The target is a DUF930 domain-containing protein from Hyphomicrobiales.

Target sequence: MLKLSPETRLEQRCDARAMGAVGREHKGYKPDEFVAYAFADPVIRGSQIKAPGGAIRSGGKWYRLSYVCETSPDGLDVKSFAYQLGTEVPRSEWDEHYLVPR

Starting nanobody, numbered sequentially along its chain: EVQLVESGGGVVQPGGSLRLSCAASGFRLEWYVMYWYRQAAGIERELIASIELLGDTNYVDSVKGRFTISRDNSENTMYLQMNSLRAEDTGLYYCAKSNTTSSIEGEPVDEDDLVWGQGTLVTVSS

This is the structural model for those sequences.
């Protein structure tokens, strides 16, 4: 972690926060993977990342997820986090969006 | 210490325009779904527009194409541009803030969990 660039640390922390938040806040979700760029590239500006086209895997299924996240300048501590959990991604769309079953 | 202060209401003729502002303090509005509601005399408040975390906007059919919701994160202010105003647009306009930083697409708004401004009056009359 400390050997990664601040931007890489920021994204990894925010993606991990997304999985944790969904798992805590939505019964039956046990997230195990997040792809921040599935439907659109995330945008990083300073210590803030916006992921408008993410996807989260839970229970062998993928769901759309968008988030906004802000960390400390070193990328280690999440200071603010907000997300919207969207609809399930149809299996026929997984390959074109880099979504794997496992 | 969380406050929403609406402004920009007034009296306007049919076909005219107004721009409402919602100045936020005590929080950063970019972290919450933000809403505009209106209330005509004798009617319950109705949701008319929303802006989501990443800028997606939604409108009820009666204002679609005439009203535009937007925000300026650097000024911590949300706006409602109202064009082609009609007599039935008369009412008290409120901005509102969601009380959570999470949402599920397609779920109805729980209005009991919103933080409300005081309202600004819009009167459309000839």
């Amino acid at each position: 972690m400390l050997k990664l660039s601040p931007e890489t640390r920021l994204e990894q922390r925010c993606d991990a926060r997304a999985m944790g938040a969904v798992g805590r806040e939505h019964k039956g979700y046990k997230p195990d993977e997040f792809v921040a760029y599935a439907f659109a590239d995330p945008v990083i500006r300073g210590s803030q990342i916006k992921a408008p086209g993410g996807a989260i895997r839970s229970g062998g299924k993928w769901y759309r997820l968008s988030y906004v996240c802000e960390t400390s300048p070193d990328g280690l501590d999440v200071k603010s986090f907000a997300y919207q959990l969207g609809t399930e991604v149809p299996r026929s769309e997984w390959d074109e969006h880099y979504l794997v079953p496992r | 210490e969380v406050q929403l202060v609406e402004s920009g209401g007034g009296v306007v003729q049919p076909g005219g325009s107004l721009r409402l502002s919602c100045a936020a303090s005590g929080f950063r509005l970019e972290w919450y779904v933000m809403y505009w509601y209106r209330q005509a005399a004798g009617i319950e408040r109705e949701l008319i527009a929303s802006i989501e975390l990443l800028g997606d906007t939604n409108y009820v059919d009666s204002v679609k194409g005439r009203f535009t919701i937007s925000r300026d994160n650097s000024e911590n202010t949300m706006y409602l541009q109202m064009n082609s105003l009609r007599a039935e647009d008369t009412g008290l306009y409120y901005c509102a803030k969601s009380n959570t930083t999470s949402s599920i697409e397609g779920e109805p708004v729980d209005e009991d969990d919103l933080v409300w401004g005081q309202g600004t009056l819009v009167t459309v009359s000839s």

Every structure and outcome here is a computed prediction, with nothing measured in a lab.

What happens if we make Thr101Phe, in the binder's CDR3 loop?

Prediction: Computed binding goes down sharply. Thr101 hydrogen-bonds to the backbone of target Phe81, rests against Ala82 and pairs backbone to backbone with Tyr83. With phenylalanine, no reliable binding arrangement emerges. A large ring with no hydroxyl probably fits badly so close to the target's strand.

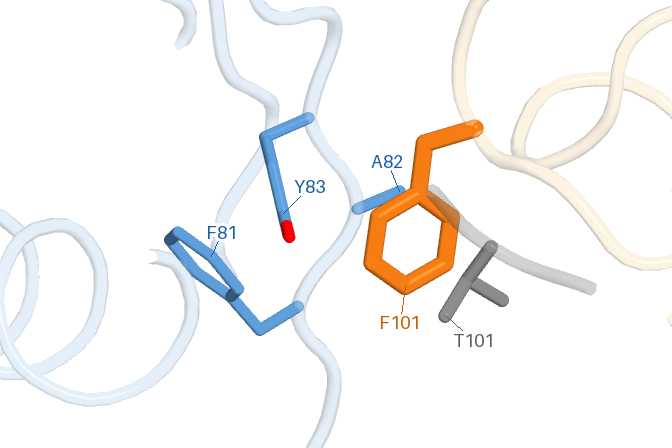
Thr101Phe, laid onto the earlier pose, with the old side chain gray, the new one orange, and target Phe81, Ala82 and Tyr83 blue. Throughout, dashed lines are the polar contacts of just the one model drawn; the text follows the consensus of the predictions, so the two can differ.

Back at the starting design, what about Arg28Gln in CDR1 with Glu105Asp in CDR3?

Prediction: This variant is a far poorer predicted binder, with no dependable placement. Arg28 has no steady contact in the starting design, while Glu105 lies against target Gln84 and shares a backbone hydrogen bond with Leu85. Aspartate keeps the charge but shortens the reach, though either mutation could be responsible.

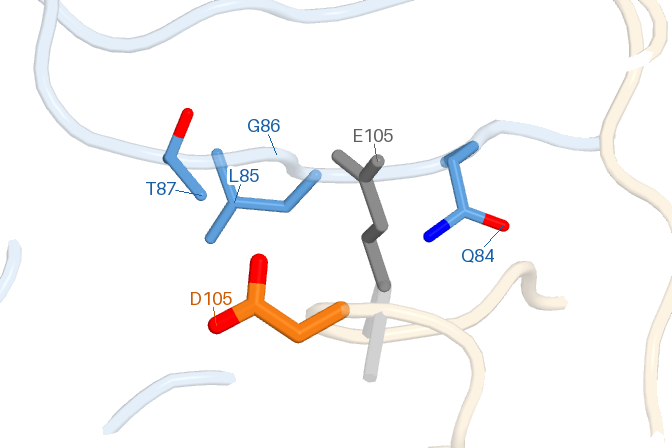
Glu105Asp beside target Gln84, Leu85, Gly86 and Thr87.

How does Leu54Gln in CDR2 fare alongside Ser103Glu in CDR3?

Prediction: The pair scores far below the start, and its docking is uncertain. Leu54 sits among target Lys50, Pro52, Ser66 and Val68, and Ser103 makes backbone hydrogen bonds with target Tyr83 and Leu85. A polar amide may suit the proline and valine poorly, or the new charge at 103 may be unwelcome.

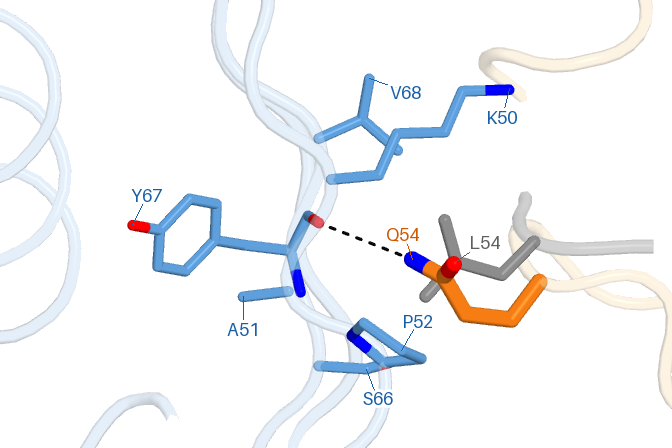
Leu54Gln among target Lys50, Pro52, Ser66 and Val68.

What if Leu53Gly removes a side chain from CDR2?

Prediction: Computed binding falls steeply, leaving no trustworthy model of the complex. Leu53 covers target Ala82 and Tyr83. Glycine offers nothing to replace that hydrophobic surface and may also loosen the loop.

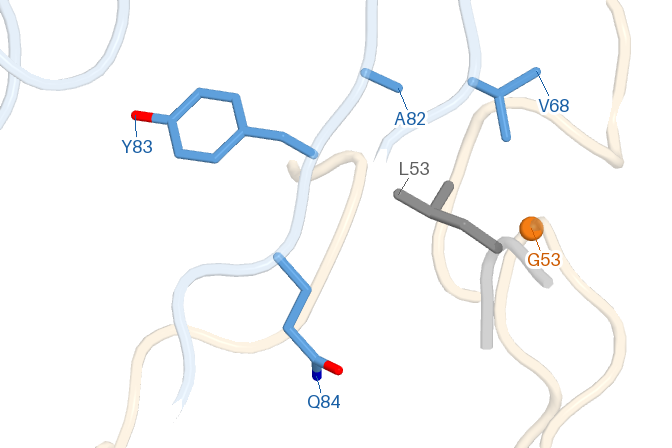
Leu53Gly, laid onto the earlier pose, near target Val68, Ala82 and Tyr83.

What does Trp31Ile do in CDR1?

Prediction: It makes a much poorer predicted binder, whose position is unresolved. Trp31 spans two target strands, touching Val68, Cys69 and Glu70 on one and Ser80, Phe81 and Ala82 on the other. Isoleucine is hydrophobic too, but its short, branched shape probably cannot cover the patch as a flat ring does.

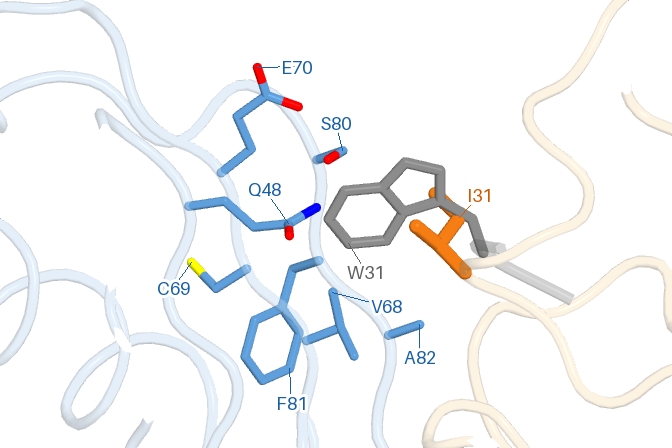
Trp31Ile facing target Val68 to Glu70 and Ser80 to Ala82.

Where does Glu52Met, in CDR2, land?

Prediction: It lands far below the start, without a convincing fit. Glu52 only grazes target Gln84, so the contacts do not explain so large a drop. The glutamate may help shape the binder's own loops.

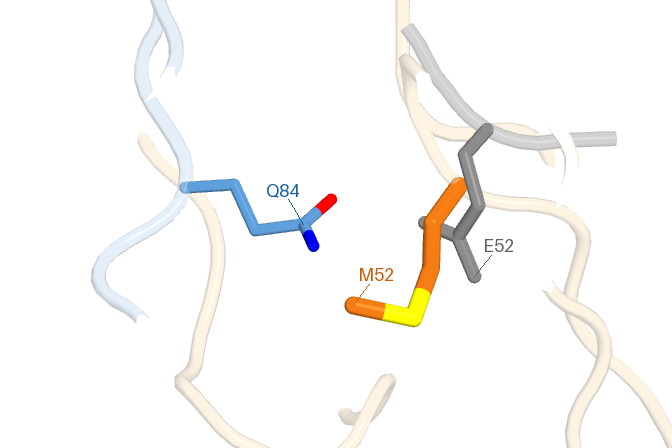
Glu52Met near target Gln84.

And Ser103Gly, in CDR3?

Prediction: Computed binding goes down, and the binder's placement becomes doubtful. Ser103 holds target Tyr83 and Leu85 through backbone atoms, which glycine also has. Glycine's extra flexibility, however, may make the extended shape needed for that pairing harder to maintain.

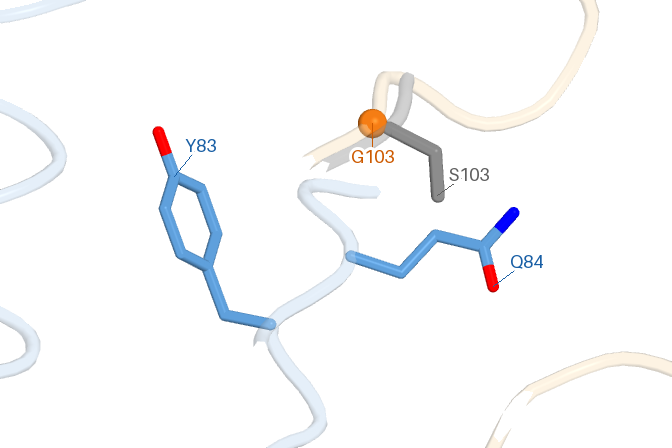
Ser103Gly beside target Tyr83 and Gln84.

What comes of combining Trp31Lys in CDR1 with Glu52Gln in CDR2?

Prediction: The result is a far poorer predicted binder with no settled position. Lysine puts a flexible, charged chain where a ring covered target Val68 and Ala82, and glutamine removes a charge near target Gln84. Both binder positions have been sensitive alone, so neither can take all the blame.

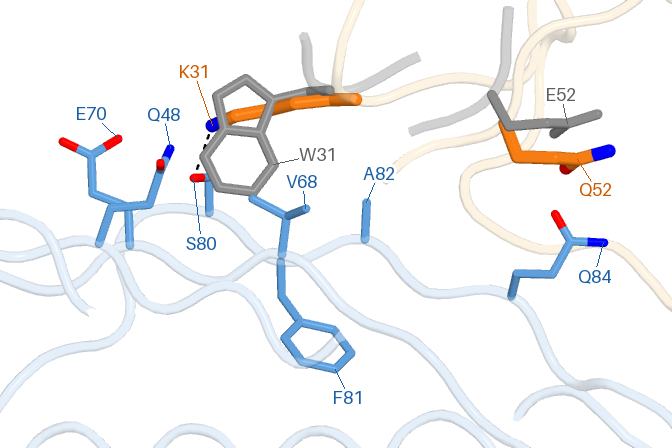
Trp31Lys and Glu52Gln with target Val68, Glu70, Ala82 and Gln84.

How about two CDR3 neighbors together, Ser103Tyr and Ile104Val?

Prediction: Computed binding goes up, and this becomes the best design so far. Tyr103 keeps the backbone bonds to target Tyr83 and Leu85 and adds packing against Gln84. Ile104 leaned on target His26, whereas the smaller Val104 only brushes His26 and Leu85. The new ring contact is a plausible source of the gain, but the mutations arrive together and both carry forward.

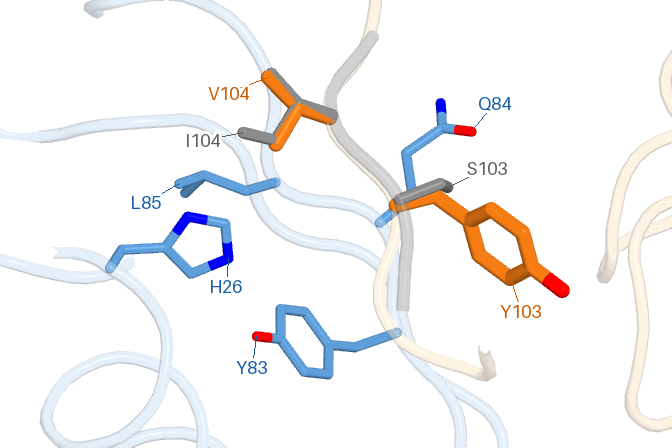
Ser103Tyr and Ile104Val with target His26, Tyr83, Gln84 and Leu85.

From there, what follows from Glu52Gly in CDR2 with Tyr103Ser in CDR3?

Prediction: The variant scores far below the best design so far and cannot be placed reliably. Serine gives up the ring against target Gln84, and glycine removes the glutamate near that same residue. Since the starting design accommodated Ser103, suspicion falls partly on position 52, although this pair cannot settle it.

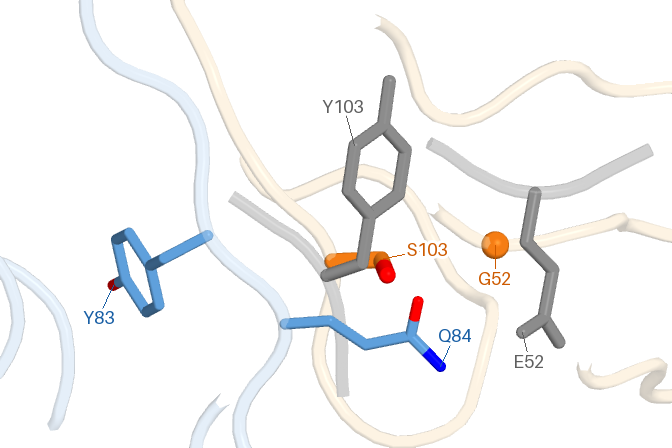
Tyr103Ser and Glu52Gly near target Tyr83 and Gln84.

What is the effect of Glu30Gln, in CDR1?

Prediction: Computed binding stays about the same, and Glu30 is retained. Its hydrogen bond to target Gln48 fades to a glancing touch with glutamine. Apparently neither that bond nor the negative charge contributes much.

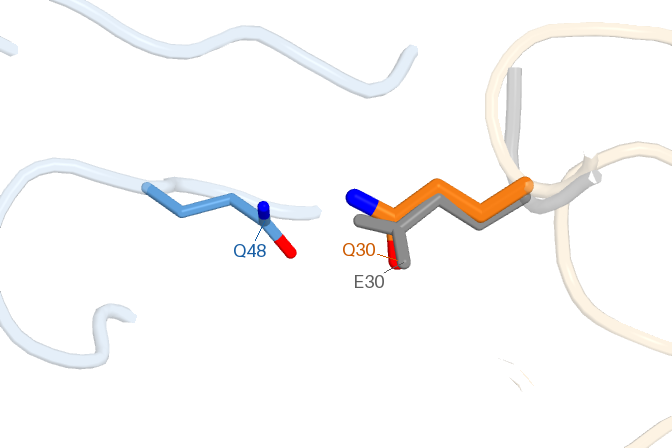
Glu30Gln beside target Gln48.

What about Val33Asn, further along CDR1?

Prediction: This is a better predicted binder, and Asn33 carries forward. Neither valine nor asparagine makes steady contact with the target, so direct contacts do not explain the gain. Binder Leu53 does now reach target Val68, which suggests an indirect adjustment of the loops.

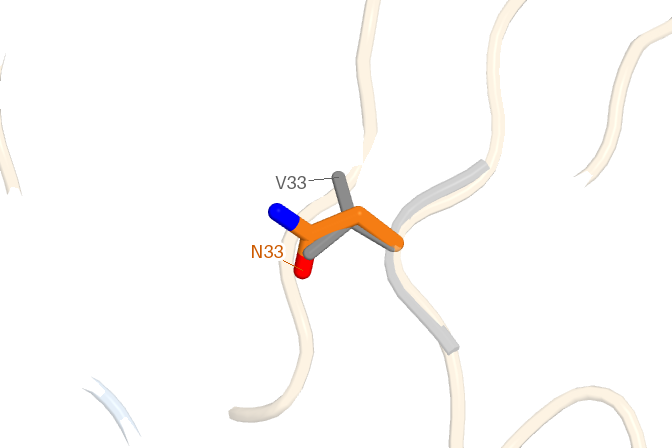
Val33Asn, with no target residue close enough to draw.

How does the design respond to Leu53Val, in CDR2?

Prediction: Computed binding drops a long way, and no clear docking remains. Leu53 now touches target Val68, Ala82 and Tyr83. Valine is shorter and branches nearer the backbone. Taken with the glycine variant, this suggests that the site needs leucine's reach as well as its hydrophobicity.

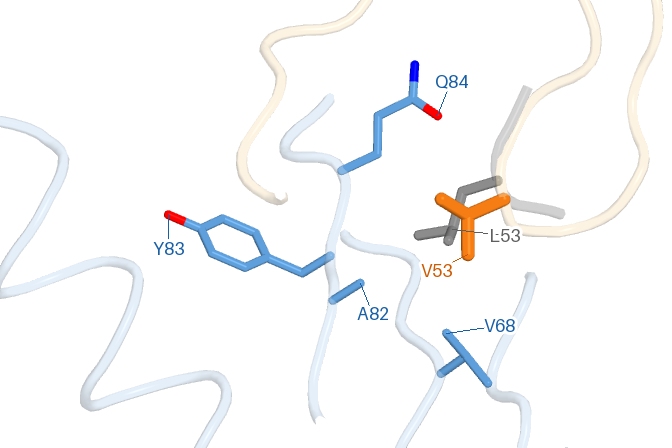
Leu53Val facing target Val68, Ala82 and Tyr83.

What happens with Thr101Trp, in CDR3?

Prediction: It scores far below the best design so far, with the complex poorly defined. Threonine fits closely along target Phe81, Ala82 and Tyr83. Like phenylalanine, tryptophan probably brings too much bulk to a place where the two backbones meet.

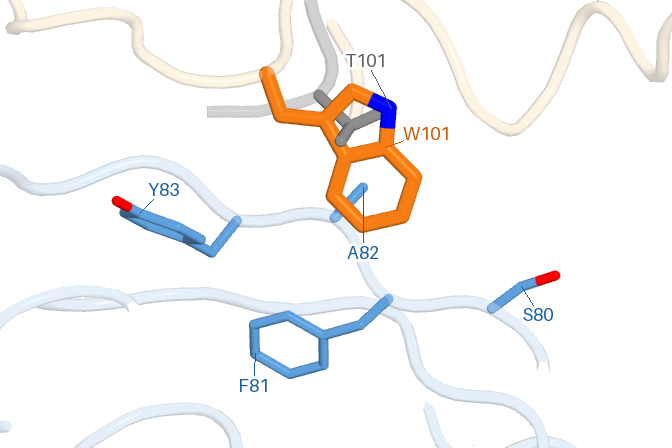
Thr101Trp, laid onto the earlier pose, along target Ser80 to Tyr83.

And what happens with Trp31Phe, in CDR1?

Prediction: Computed binding rises, so Phe31 joins the best design so far. The smaller ring still touches target Val68, Cys69, Ser80, Phe81 and Ala82. It lets go of target Glu70, and binder Leu54 loses contact with target Lys50. Given the isoleucine result, the patch seems to favor an aromatic ring, and phenylalanine may seat more comfortably despite touching less.

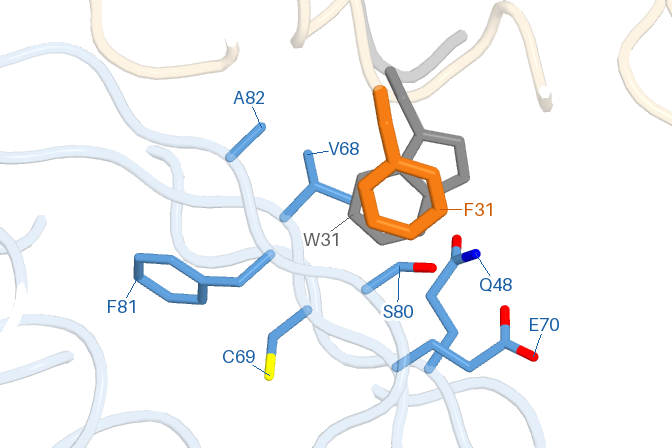
Trp31Phe against target Val68 to Glu70 and Ser80 to Ala82.

Where do Glu30Tyr in CDR1 and Glu105Thr in CDR3 take us?

Prediction: They give a poorer predicted binder. Tyr30 trades the hydrogen bond to target Gln48 for packing against Lys50 and Val68. Thr105 keeps the backbone pairing with target Leu85, and replaces packing on Gln84 and Gly86 with hydrogen bonds to Gln84 and the Leu85 backbone. Binder Leu54 also regains target Lys50. New contacts evidently guarantee nothing, and these do not reveal which mutation is costly.

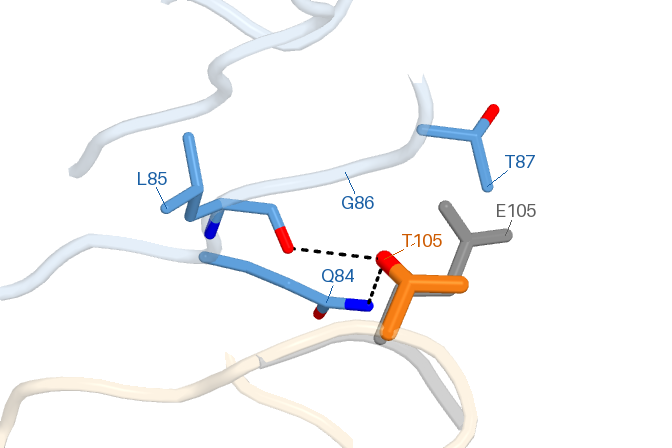
Glu105Thr beside target Gln84, Leu85, Gly86 and Thr87.

What if Glu30Phe in CDR1 is paired with Thr101Gln in CDR3?

Prediction: Computed binding goes down. Phe30 lies against target Gln48, Lys50 and Val68, without the old hydrogen bond. Gln101 keeps its contacts with target Ala82 and Tyr83 but loses the bond to the Phe81 backbone. Elsewhere, binder Phe31 gains target Glu70, binder Leu54 loses target Val68, and binder Arg71 comes close to the likewise positive target Lys50. The lost contacts or that repulsion could each contribute.

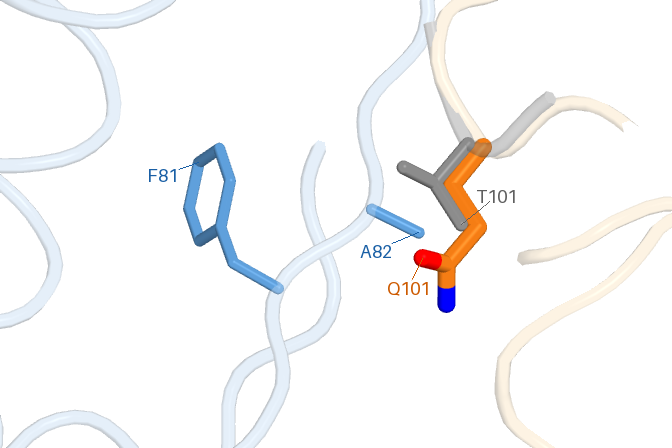
Thr101Gln beside target Phe81 and Ala82.

How does Tyr103Lys, in CDR3, compare?

Prediction: It scores far below the best design so far. The backbone bonds to target Tyr83 and Leu85 survive, and binder Leu54 regains target Lys50, but position 103 no longer packs against target Gln84. The side chain therefore seems to matter beyond backbone pairing, whether through the lost ring or the added charge.

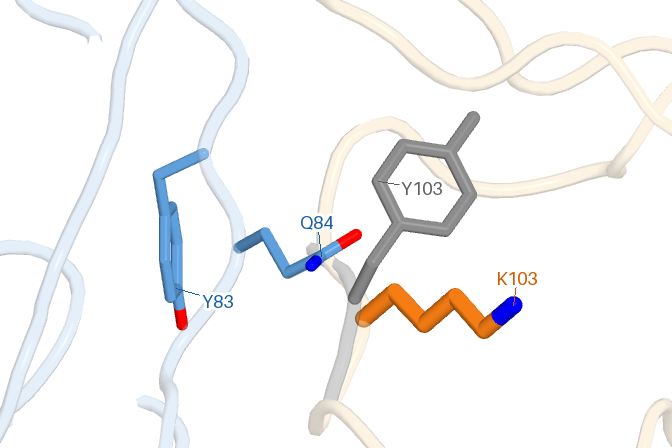
Tyr103Lys near target Tyr83 and Gln84.

What do Thr101Ile and Ser102Ile do together in CDR3?

Prediction: They make a much poorer predicted binder, with no credible arrangement on the target. Thr101 hydrogen-bonds to the backbone of target Phe81, while Ser102 bonds to target Glu25 and touches Tyr83. Isoleucine removes a hydroxyl and adds bulk at each position, and either change could disturb this close fit.

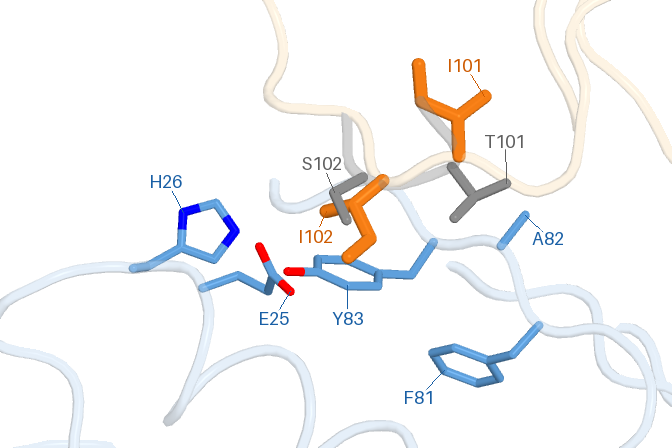
Thr101Ile and Ser102Ile with target Glu25, His26 and Phe81 to Tyr83.

The best design overall carries Trp31Phe, Val33Asn, Ser103Tyr and Ile104Val. It is a far better predicted binder than the start, and its interface is modelled with confidence.

Final sequence: EVQLVESGGGVVQPGGSLRLSCAASGFRLEFYNMYWYRQAAGIERELIASIELLGDTNYVDSVKGRFTISRDNSENTMYLQMNSLRAEDTGLYYCAKSNTTSYVEGEPVDEDDLVWGQGTLVTVSS

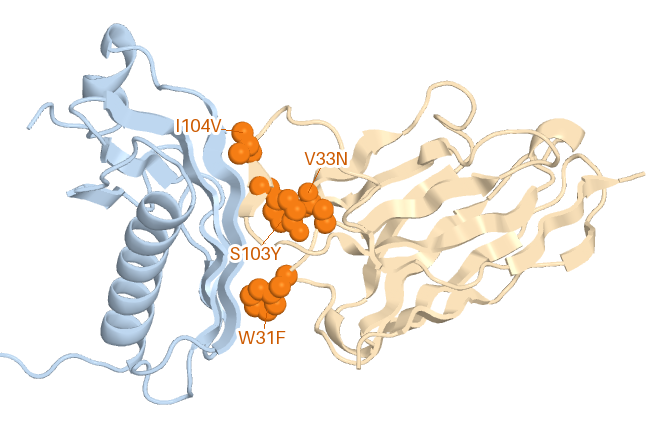
The final complex, with the target pale blue, the binder pale orange and the side chains that differ from the start as orange spheres.

So what does this target want from a binder? The predictions favor a CDR3 that runs along the target strand from Phe81 to Gly86, pairing backbones through binder positions 101, 103 and 105. They favor small hydroxyl side chains at 101 and 102, the latter bonding to target Glu25, and a tyrosine at 103 against target Gln84. Glutamate remains at 105, though its alternatives were tried only in pairs.

Around target Val68 and Ala82, the predictions favor an aromatic ring at binder position 31, preferably phenylalanine, with leucines at 53 and 54. Binder Glu52 and Asn33 are preferred despite little or no direct contact. Binder Arg28 forms a salt bridge with target Glu70 in the final model, and binder position 30 accepts glutamate or glutamine.

The changes to avoid in the binder, as far as the predictions go, are bulky side chains at 101, shorter ones at 53, loss of the ring at 31, replacement of Glu52, and glycine or lysine at 103.